# Supplementary Note: Sequence Variants of a Minibinder against a PTS EIIA Type-1 Domain-Containing Protein

The target is a PTS EIIA type-1 domain-containing protein from Bacillota.

Target sequence: MFFFKKNKNLKAFLTGKLVSIDQVNDDVFSQKMMGDGIAIKPSDDKIYSPCDGTVEVVFEGSEHAIGIVMDNGVQVMIHCGLNTVNLTGICSSKVKKGDKVKAGQLIMTFDREKLKAGNYDDITMMVVLDQGNAKKITFVNDQDVVAKETDIAQII

Starting minibinder sequence: DDEEDRELIRQLRELKAEVKEALREAEEIRARGLLGKMTKEELREIRRLRRELREIIASAGEISEEMRRLKRQITVLLMLIVVQHT

This is the structural model for those sequences.
């Protein structure tokens, strides 16, 4: 069943298998320490913005995490992999702080083969850091998703 | 009008003070984290600060651009603190 048409939906940031954030093998994410969200077990190495917005931060060094703020105040983080903060040259941001982005715009690539070779989990999370003016944000159930095409969340 | 304006200014000052206190607490957590791995207690403190910030802003209704900027600043700081360990 597709999402009903609403004003603000978030698009899949990766192609792969979407799972509940509760299933992430890292307590910081599974216990929602930074907020609610979802995760995608990737089948591709390109990550796209889930929304129109402005890049608020790109994590220095590793470039494995990007924060984006929407005009309605919703802030999301896309975080590539688990325990990837000390890896350089693996994730490559295609955007910088202050850049305007559109839903479906390429924002990061990562070397999926090197992550797997190093026994890193390449599961990638979208975390809602701030709900902004939204009354509610709901996520789809576990399913296969296609980057840029599948709706994965609804902002109400 | 004059009394309503004075009350609004007072409310904005109180909200600004609460948000600035949340910022100071986040910076203290960051300082402790620089000495080692982030503890579960520190993660719980960050979750508490996120909830409190949300509640402060919700109670205000409409907020100034300065308050929205401070909220965004604190949100990024808390994210960076945690992501330094992920």
């Amino acid at each position: 069943m597709f999402f009903f048409k609403k004003n603000k939906n978030l698009k899949a940031f990766l192609t792969g298998k979407l799972v509940s954030i509760d299933q992430v093998n890292d307590d910081v994410f599974s216990q929602k320490m930074m907020g609610d969200g979802i995760a995608i077990k990737p089948s591709d190495d390109k990550i796209y913005s889930p929304c129109d917005g402005t890049v608020e931060v790109v994590f220095e060094g590793s470039e494995h995490a990007i924060g984006i703020v929407m005009d309605n105040g919703v802030q999301v983080m896309i975080h590539c992999g688990l325990n990837t903060v000390n890896l350089t040259g693996i994730c490559s941001s295609k955007v910088k702080k202050g850049d305007k982005v559109k839903a479906g715009q390429l924002i990061m690539t990562f070397d999926r083969e090197k992550l797997k070779a190093g026994n890193y989990d390449d599961i990638t999370m979208m975390v809602v850091l701030d709900q902004g003016n939204a009354k509610k944000i709901t996520f789809v159930n576990d399913q296969d998703v296609v980057a840029k095409e599948t709706d994965i969340a609804q902002i109400i | 009008d004059d009394e309503e304006d004075r009350e609004l200014i007072r409310q904005l000052r109180e909200l600004k003070a609460e948000v600035k206190e949340a910022l100071r607490e986040a910076e203290e957590i960051r300082a402790r984290g620089l000495l080692g791995k982030m503890t579960k207690e520190e993660l719980r403190e960050i979750r508490r600060l996120r909830r409190e910030l949300r509640e402060i802003i919700a109670s205000a209704g409409e907020i100034s651009e300065e308050m929205r900027r401070l909220k965004r600043q604190i949100t990024v700081l808390l994210m960076l603190i945690v992501v330094q360990h992920t």

All structures and outcomes below are computed by a structure prediction model, and none has been tested by experiment.

## 1. R47K, V76L, M79F, T86N

The starting design is the first incumbent. Its Arg47, on helix 2, packs against the target's Met33. On helix 3, Val76 touches the target's Glu56 and Val57, and Met79 covers Val57, Met77 and Leu129. Thr86, in the C-terminal loop, contacts the target's Val28, Phe29 and His79, with hydrogen bonds to His79 and to the backbone of Asn83 and Thr84.

The four replacements together are likely, relative to the incumbent, beneficial for binding the target, and this predicted gain makes the variant the new incumbent. Phe79 now also reaches the target's Phe59, Ala65, Ile66 and Gly67, while Asn86 hydrogen-bonds to Asp26 and to the backbone of Asn83. Lys47 scarcely meets Met33. The larger aromatic surface at 79 may help, but the shares of the four cannot be separated.

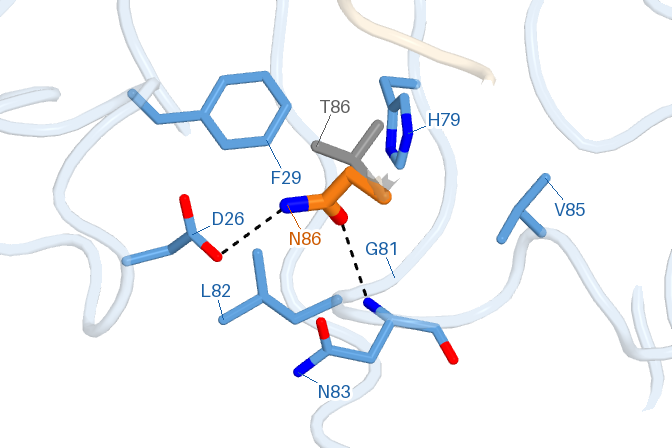
Close-up of T86N, with the old side chain in gray, the new one in orange, and the target's Asp26, Phe29, His79, Gly81, Leu82, Asn83 and Val85 in blue. Only one of the repeated predictions is pictured each time, with dashes for its possible hydrogen bonds; a bond that most other predictions lack is treated as absent in the text.

## 2. R30F, L35V, T75W, V83A

In the incumbent, Arg30 on helix 1 lies against the target's Phe59 and forms a salt bridge with Glu60. Leu35, in a loop, touches Val85; Thr75 meets Gln75 and Leu129; Val83 packs on Phe59 and Ala65.

Our calculations indicate that this combination disfavors complex formation with the target, so the incumbent stays. Trp75 gains contact with the target's Met34 and Asp130, and Ala83 keeps Phe59, but Phe30 only grazes Val85 and Asn86. Losing the arginine's charge, and with it the salt bridge, is one plausible cost.

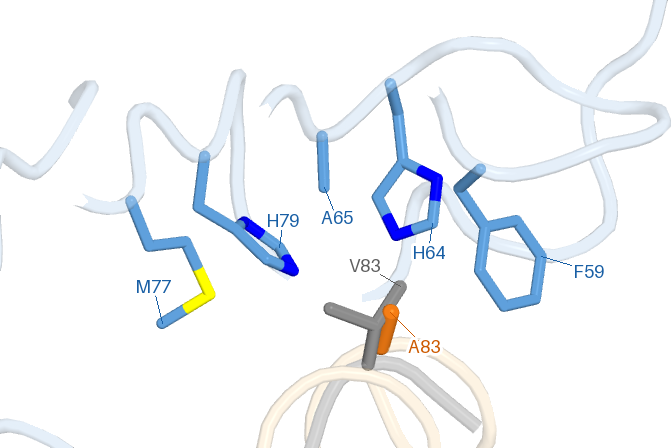
Close-up of V83A, with the target's Phe59, His64, Ala65, Met77 and His79.

## 3. L43I, L78F, F79Y, L80V

All four residues are nonpolar and face the target: Leu43 (helix 2) meets Met33, Leu78 meets Met34 and Leu129, Phe79 fills a broad patch from Val57 to Leu129, and Leu80 covers Phe59.

With these replacements, predicted binding comes out far weaker than for the incumbent, which is retained. The model finds no reliable placement for the variant, so its contacts cannot be read. The tyrosine's added hydroxyl may sit poorly among the target's nonpolar side chains, though any of the four could be responsible.

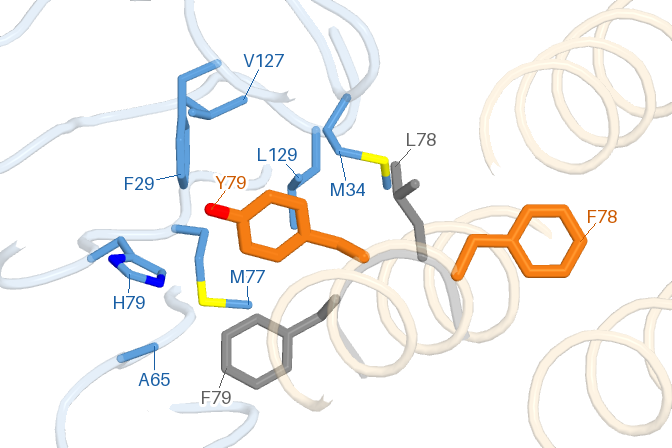
Close-up of F79Y and L78F, with the target's Phe29, Met34, Ala65, Met77, His79, Val127 and Leu129.

## 4. R54E

Arg54, on helix 2, makes no steady contact with the target in the incumbent. This single replacement reverses its charge.

In the R54E variant, predicted recognition of the target is poorer, and the incumbent is unchanged. Glu54 also lacks a steady contact, while the binder's Lys47 and Val82 actually gain some, to the target's Met33 and Val28. The contacts therefore do not explain the loss.

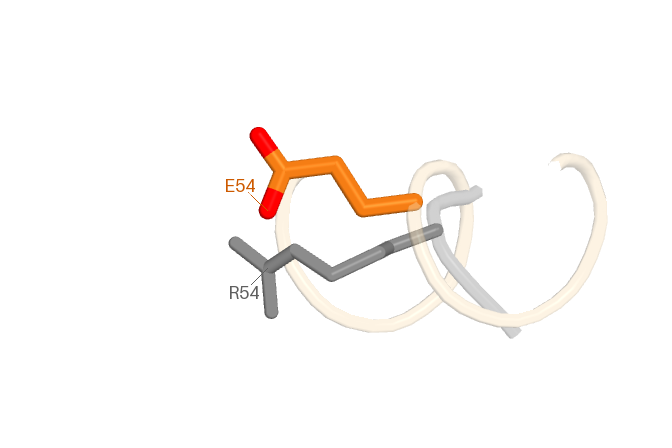
Close-up of R54E, where no target residue is close enough to be drawn.

## 5. T75G

Thr75, on helix 3, packs on the target's Gln75 and Leu129. Here it alone is replaced.

T75G is likely, relative to the incumbent, strongly detrimental to binding the target according to the prediction, and is not carried forward. The variant has no dependable predicted pose. Glycine removes the side chain and is flexible within a helix; either property could be the cause.

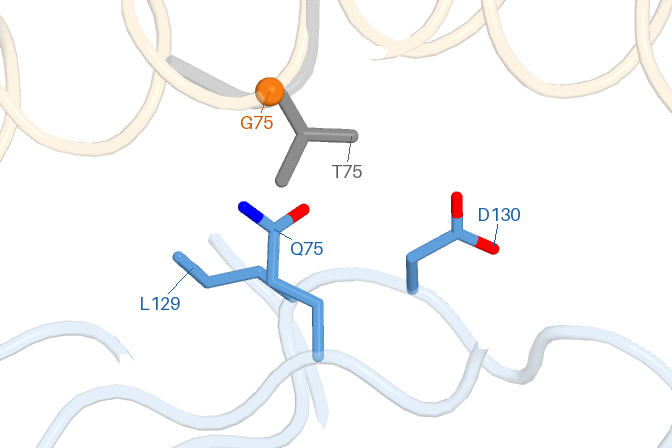
Close-up of T75G, with the target's Gln75, Leu129 and Asp130.

## 6. K40E, R72E, V82L, Q84L

Lys40 (helix 2) packs on the target's Met33. On helix 3, Arg72 forms a salt bridge with Glu56, Val82 touches Met34, and Gln84 lies on Phe59.

Our calculations indicate that the combination disfavors complex formation with the target, and the incumbent stands. Leu82 adds contact with Val28 and Leu84 keeps Phe59, but Glu40 and Glu72 hold nothing steadily. Placing a negative charge at 72, opposite the target's Glu56, is a likely penalty.

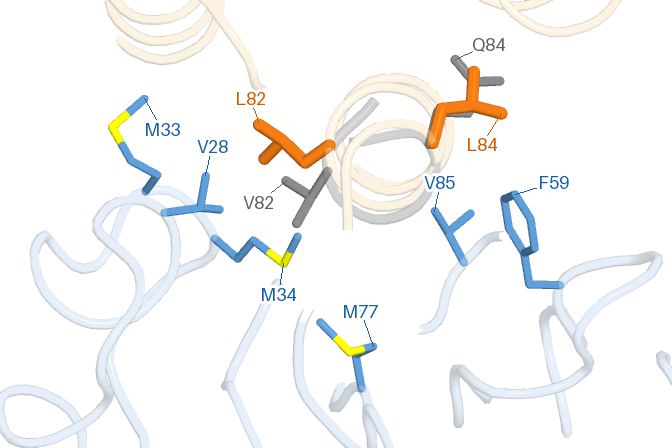
Close-up of V82L and Q84L, with the target's Val28, Met33, Met34, Phe59, Met77 and Val85.

## 7. L80N

Leu80, on helix 3, packs on the target's Phe59. It is the only residue replaced.

With L80N, predicted binding comes out far weaker than for the incumbent, which remains in place. Asn80 hardly meets Phe59, and the binder's Arg30 loses both Phe59 and its salt bridge with Glu60, despite new contacts from Lys47 and Arg50. A polar amide is probably a poor substitute for a nonpolar side chain beside an aromatic ring.

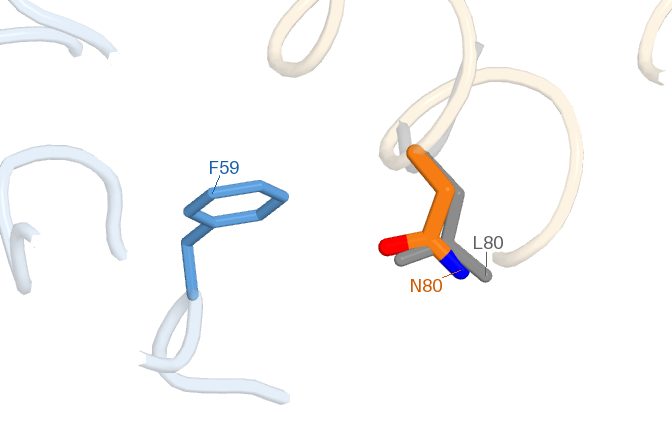
Close-up of L80N, with the target's Phe59.

## 8. L35E, K47V, K71Y, R72I

Leu35 touches the target's Val85, and Lys47 has only marginal contact with Met33. Lys71 and Arg72, both on helix 3, form salt bridges with Asp130 and Glu56 respectively.

In this variant, predicted recognition of the target is poorer, and the incumbent is kept. Glu35 hydrogen-bonds to the target's Asn86 and Tyr71 to Asp130, but Ile72 merely brushes Gln75. The likely reason is the loss of positive charge facing the target's acidic residues.

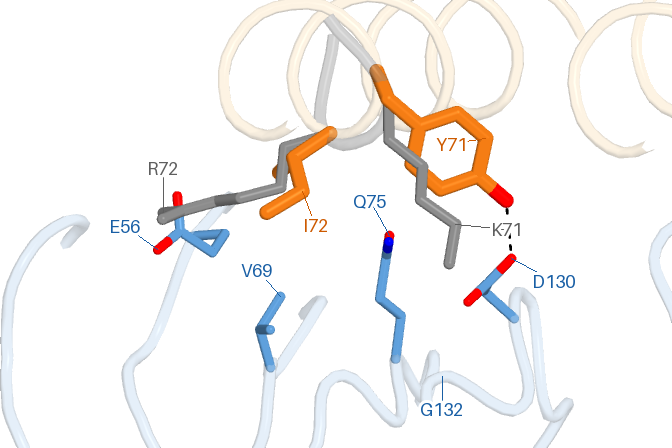
Close-up of K71Y and R72I, with the target's Glu56, Val69, Gln75, Asp130 and Gly132.

## 9. L35R, M38E, L76P, F79M

Leu35 and Met38, both in a loop, touch the target's Val85 and Val28. Leu76 packs on Val57, and Phe79 again covers the patch from Val57 to Leu129.

The set is likely, relative to the incumbent, strongly detrimental to binding the target in these predictions, and it is set aside. No trustworthy pose emerges. Proline tends to disrupt a helix interior, so L76P is a natural suspect, but the other replacements are not cleared.

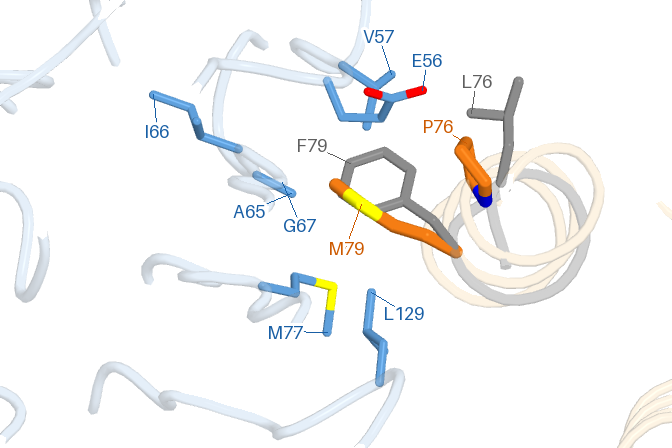
Close-up of F79M and L76P, with the target's Glu56, Val57, Ala65, Ile66, Gly67, Met77 and Leu129.

## 10. K47P

Lys47, on helix 2, just reaches the target's Met33. The single replacement puts proline there.

Our calculations indicate that K47P favors complex formation with the target, and the variant becomes the new incumbent. Pro47 packs on Met33, and the neighboring Ile46 now meets Met33 and Met34. Arg30 exchanges its contacts with Phe59 and Glu60 for a hydrogen bond to the target's Asn86. An uncharged, nonpolar side chain probably suits Met33 better than lysine.

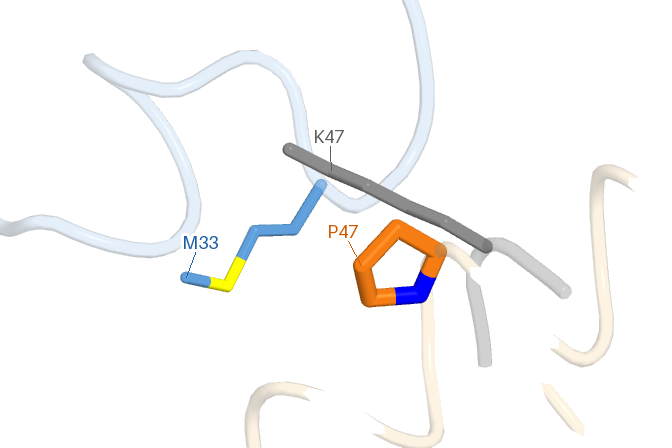
Close-up of K47P, with the old binder laid onto the new pose and the target's Met33 shown.

## 11. N86L

The binder's Asn86 hydrogen-bonds to the target's Asp26 and to the backbone of Asn83, packs on Phe29 and His79, and shares backbone-to-backbone hydrogen bonds with Asn83, Thr84 and Val85.

With N86L, predicted binding comes out far weaker than for the incumbent, which is retained. Leu86 still packs on Phe29 and His79 and adds Val28, but the side-chain hydrogen bonds disappear. Leucine cannot replace them, which probably outweighs the extra nonpolar contact.

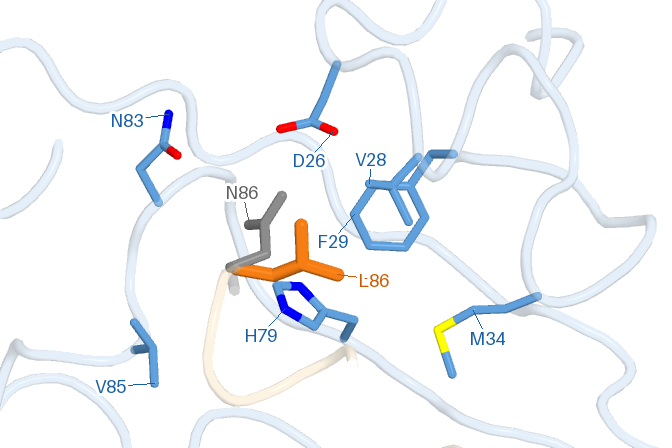
Close-up of N86L, with the target's Asp26, Val28, Phe29, Met34, His79, Asn83 and Val85.

## 12. F79N

Phe79 packs on the target's Val57, Ala65, Ile66, Met77 and Leu129. It alone is replaced.

In the F79N variant, predicted recognition of the target is much poorer, and the incumbent stands. Asn79 keeps Leu129 and touches Met34, but abandons the rest of the patch. A small polar side chain likely leaves this nonpolar surface poorly covered.

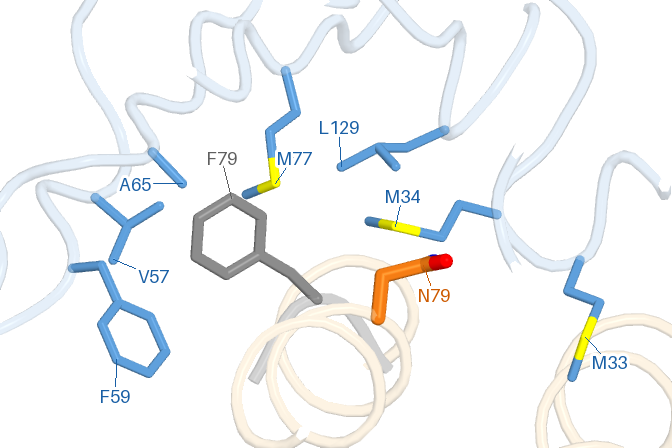
Close-up of F79N, with the target's Met33, Met34, Val57, Phe59, Ala65, Met77 and Leu129.

## 13. R30F, R50E, K71Y, L80K

Arg30 packs on the target's Val85 and hydrogen-bonds to Asn86. Arg50, on helix 2, hydrogen-bonds to the backbone of Met34 and Leu129. Lys71 pairs with Asp130, and Leu80 lies on Phe59.

This combination is likely, relative to the incumbent, strongly detrimental to binding the target by prediction, and is not adopted. The pose is too uncertain to interpret. Three positive charges are lost and a lysine is set beside Phe59, a plausible but undivided cause.

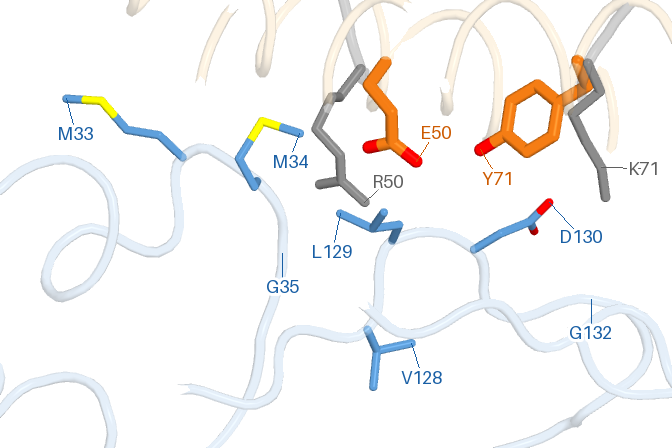
Close-up of R50E and K71Y, with the target's Met33, Met34, Gly35, Val128, Leu129, Asp130 and Gly132.

## 14. R50K, L78I, V82A, V83D

Arg50 holds the backbone of the target's Met34 and Leu129. Leu78 packs on Met34, Val82 on Val28 and Met34, and Val83 on Phe59 and Ala65.

Our calculations indicate that these replacements strongly disfavor complex formation with the target, leaving the incumbent in place. Again the model offers no credible pose. A charged aspartate at 83, facing nonpolar residues, is a likely contributor.

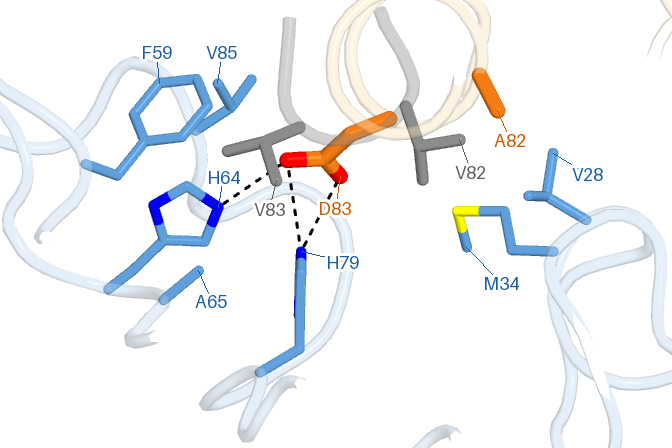
Close-up of V83D and V82A, with the target's Val28, Met34, Phe59, His64, Ala65, His79 and Val85.

## 15. L35A, R68K, Q84N, N86S

Leu35 and Arg68 have no steady target contact in the incumbent. Gln84 packs on Phe59, and Asn86 makes the hydrogen bonds described for N86L.

With these replacements, predicted binding comes out far weaker than for the incumbent, which is unchanged. No placement is reliable enough to show new contacts. Serine's shorter side chain may not maintain what Asn86 does, though the set does not isolate it.

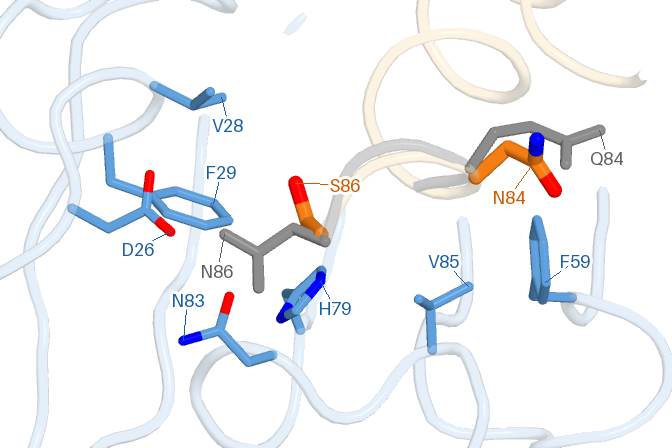
Close-up of N86S and Q84N, with the target's Asp26, Val28, Phe29, Phe59, His79, Asn83 and Val85.

## Overall best design

The best design is the K47P variant, which differs from the starting design by R47P, V76L, M79F and T86N. It is predicted to bind far better than the start.

Final minibinder sequence: DDEEDRELIRQLRELKAEVKEALREAEEIRARGLLGKMTKEELREIPRLRRELREIIASAGEISEEMRRLKRQITLLLFLIVVQHN

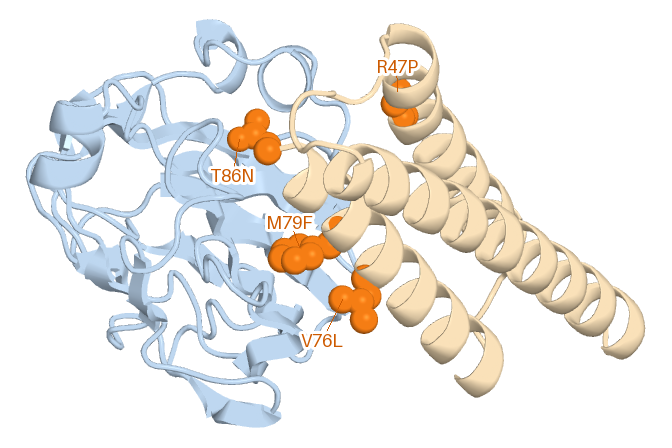
The whole final complex, with the target in pale blue, the binder in pale orange, and the side chains that differ from the start as orange spheres.

## What this target wants from a binder

The predictions favor a nonpolar helix 3 with a polar residue just after it. Position 79 carries the center: phenylalanine suits the target's patch around Val57, Ala65, Ile66, Met77 and Leu129, and asparagine alone is very costly there. Position 80 needs a nonpolar side chain against Phe59, since asparagine alone again costs much. Position 75 should keep a side chain; glycine fails on its own, while tryptophan is tried only in company.

At 86, asparagine is favored for its hydrogen bonds to Asp26 and the Asn83 backbone, and leucine is a poor exchange. At 47, proline is favored beside Met33, although proline in a helix remains a general risk.

Other lessons are less certain because edits came together. Positive charge at 71 and 72, facing Asp130 and Glu56, and arginine at 50 appear worth keeping, as do nonpolar residues at 76, 78, 82 and 83. Arg54 also merits caution: reversing its charge lowers predicted binding for reasons the contacts do not show.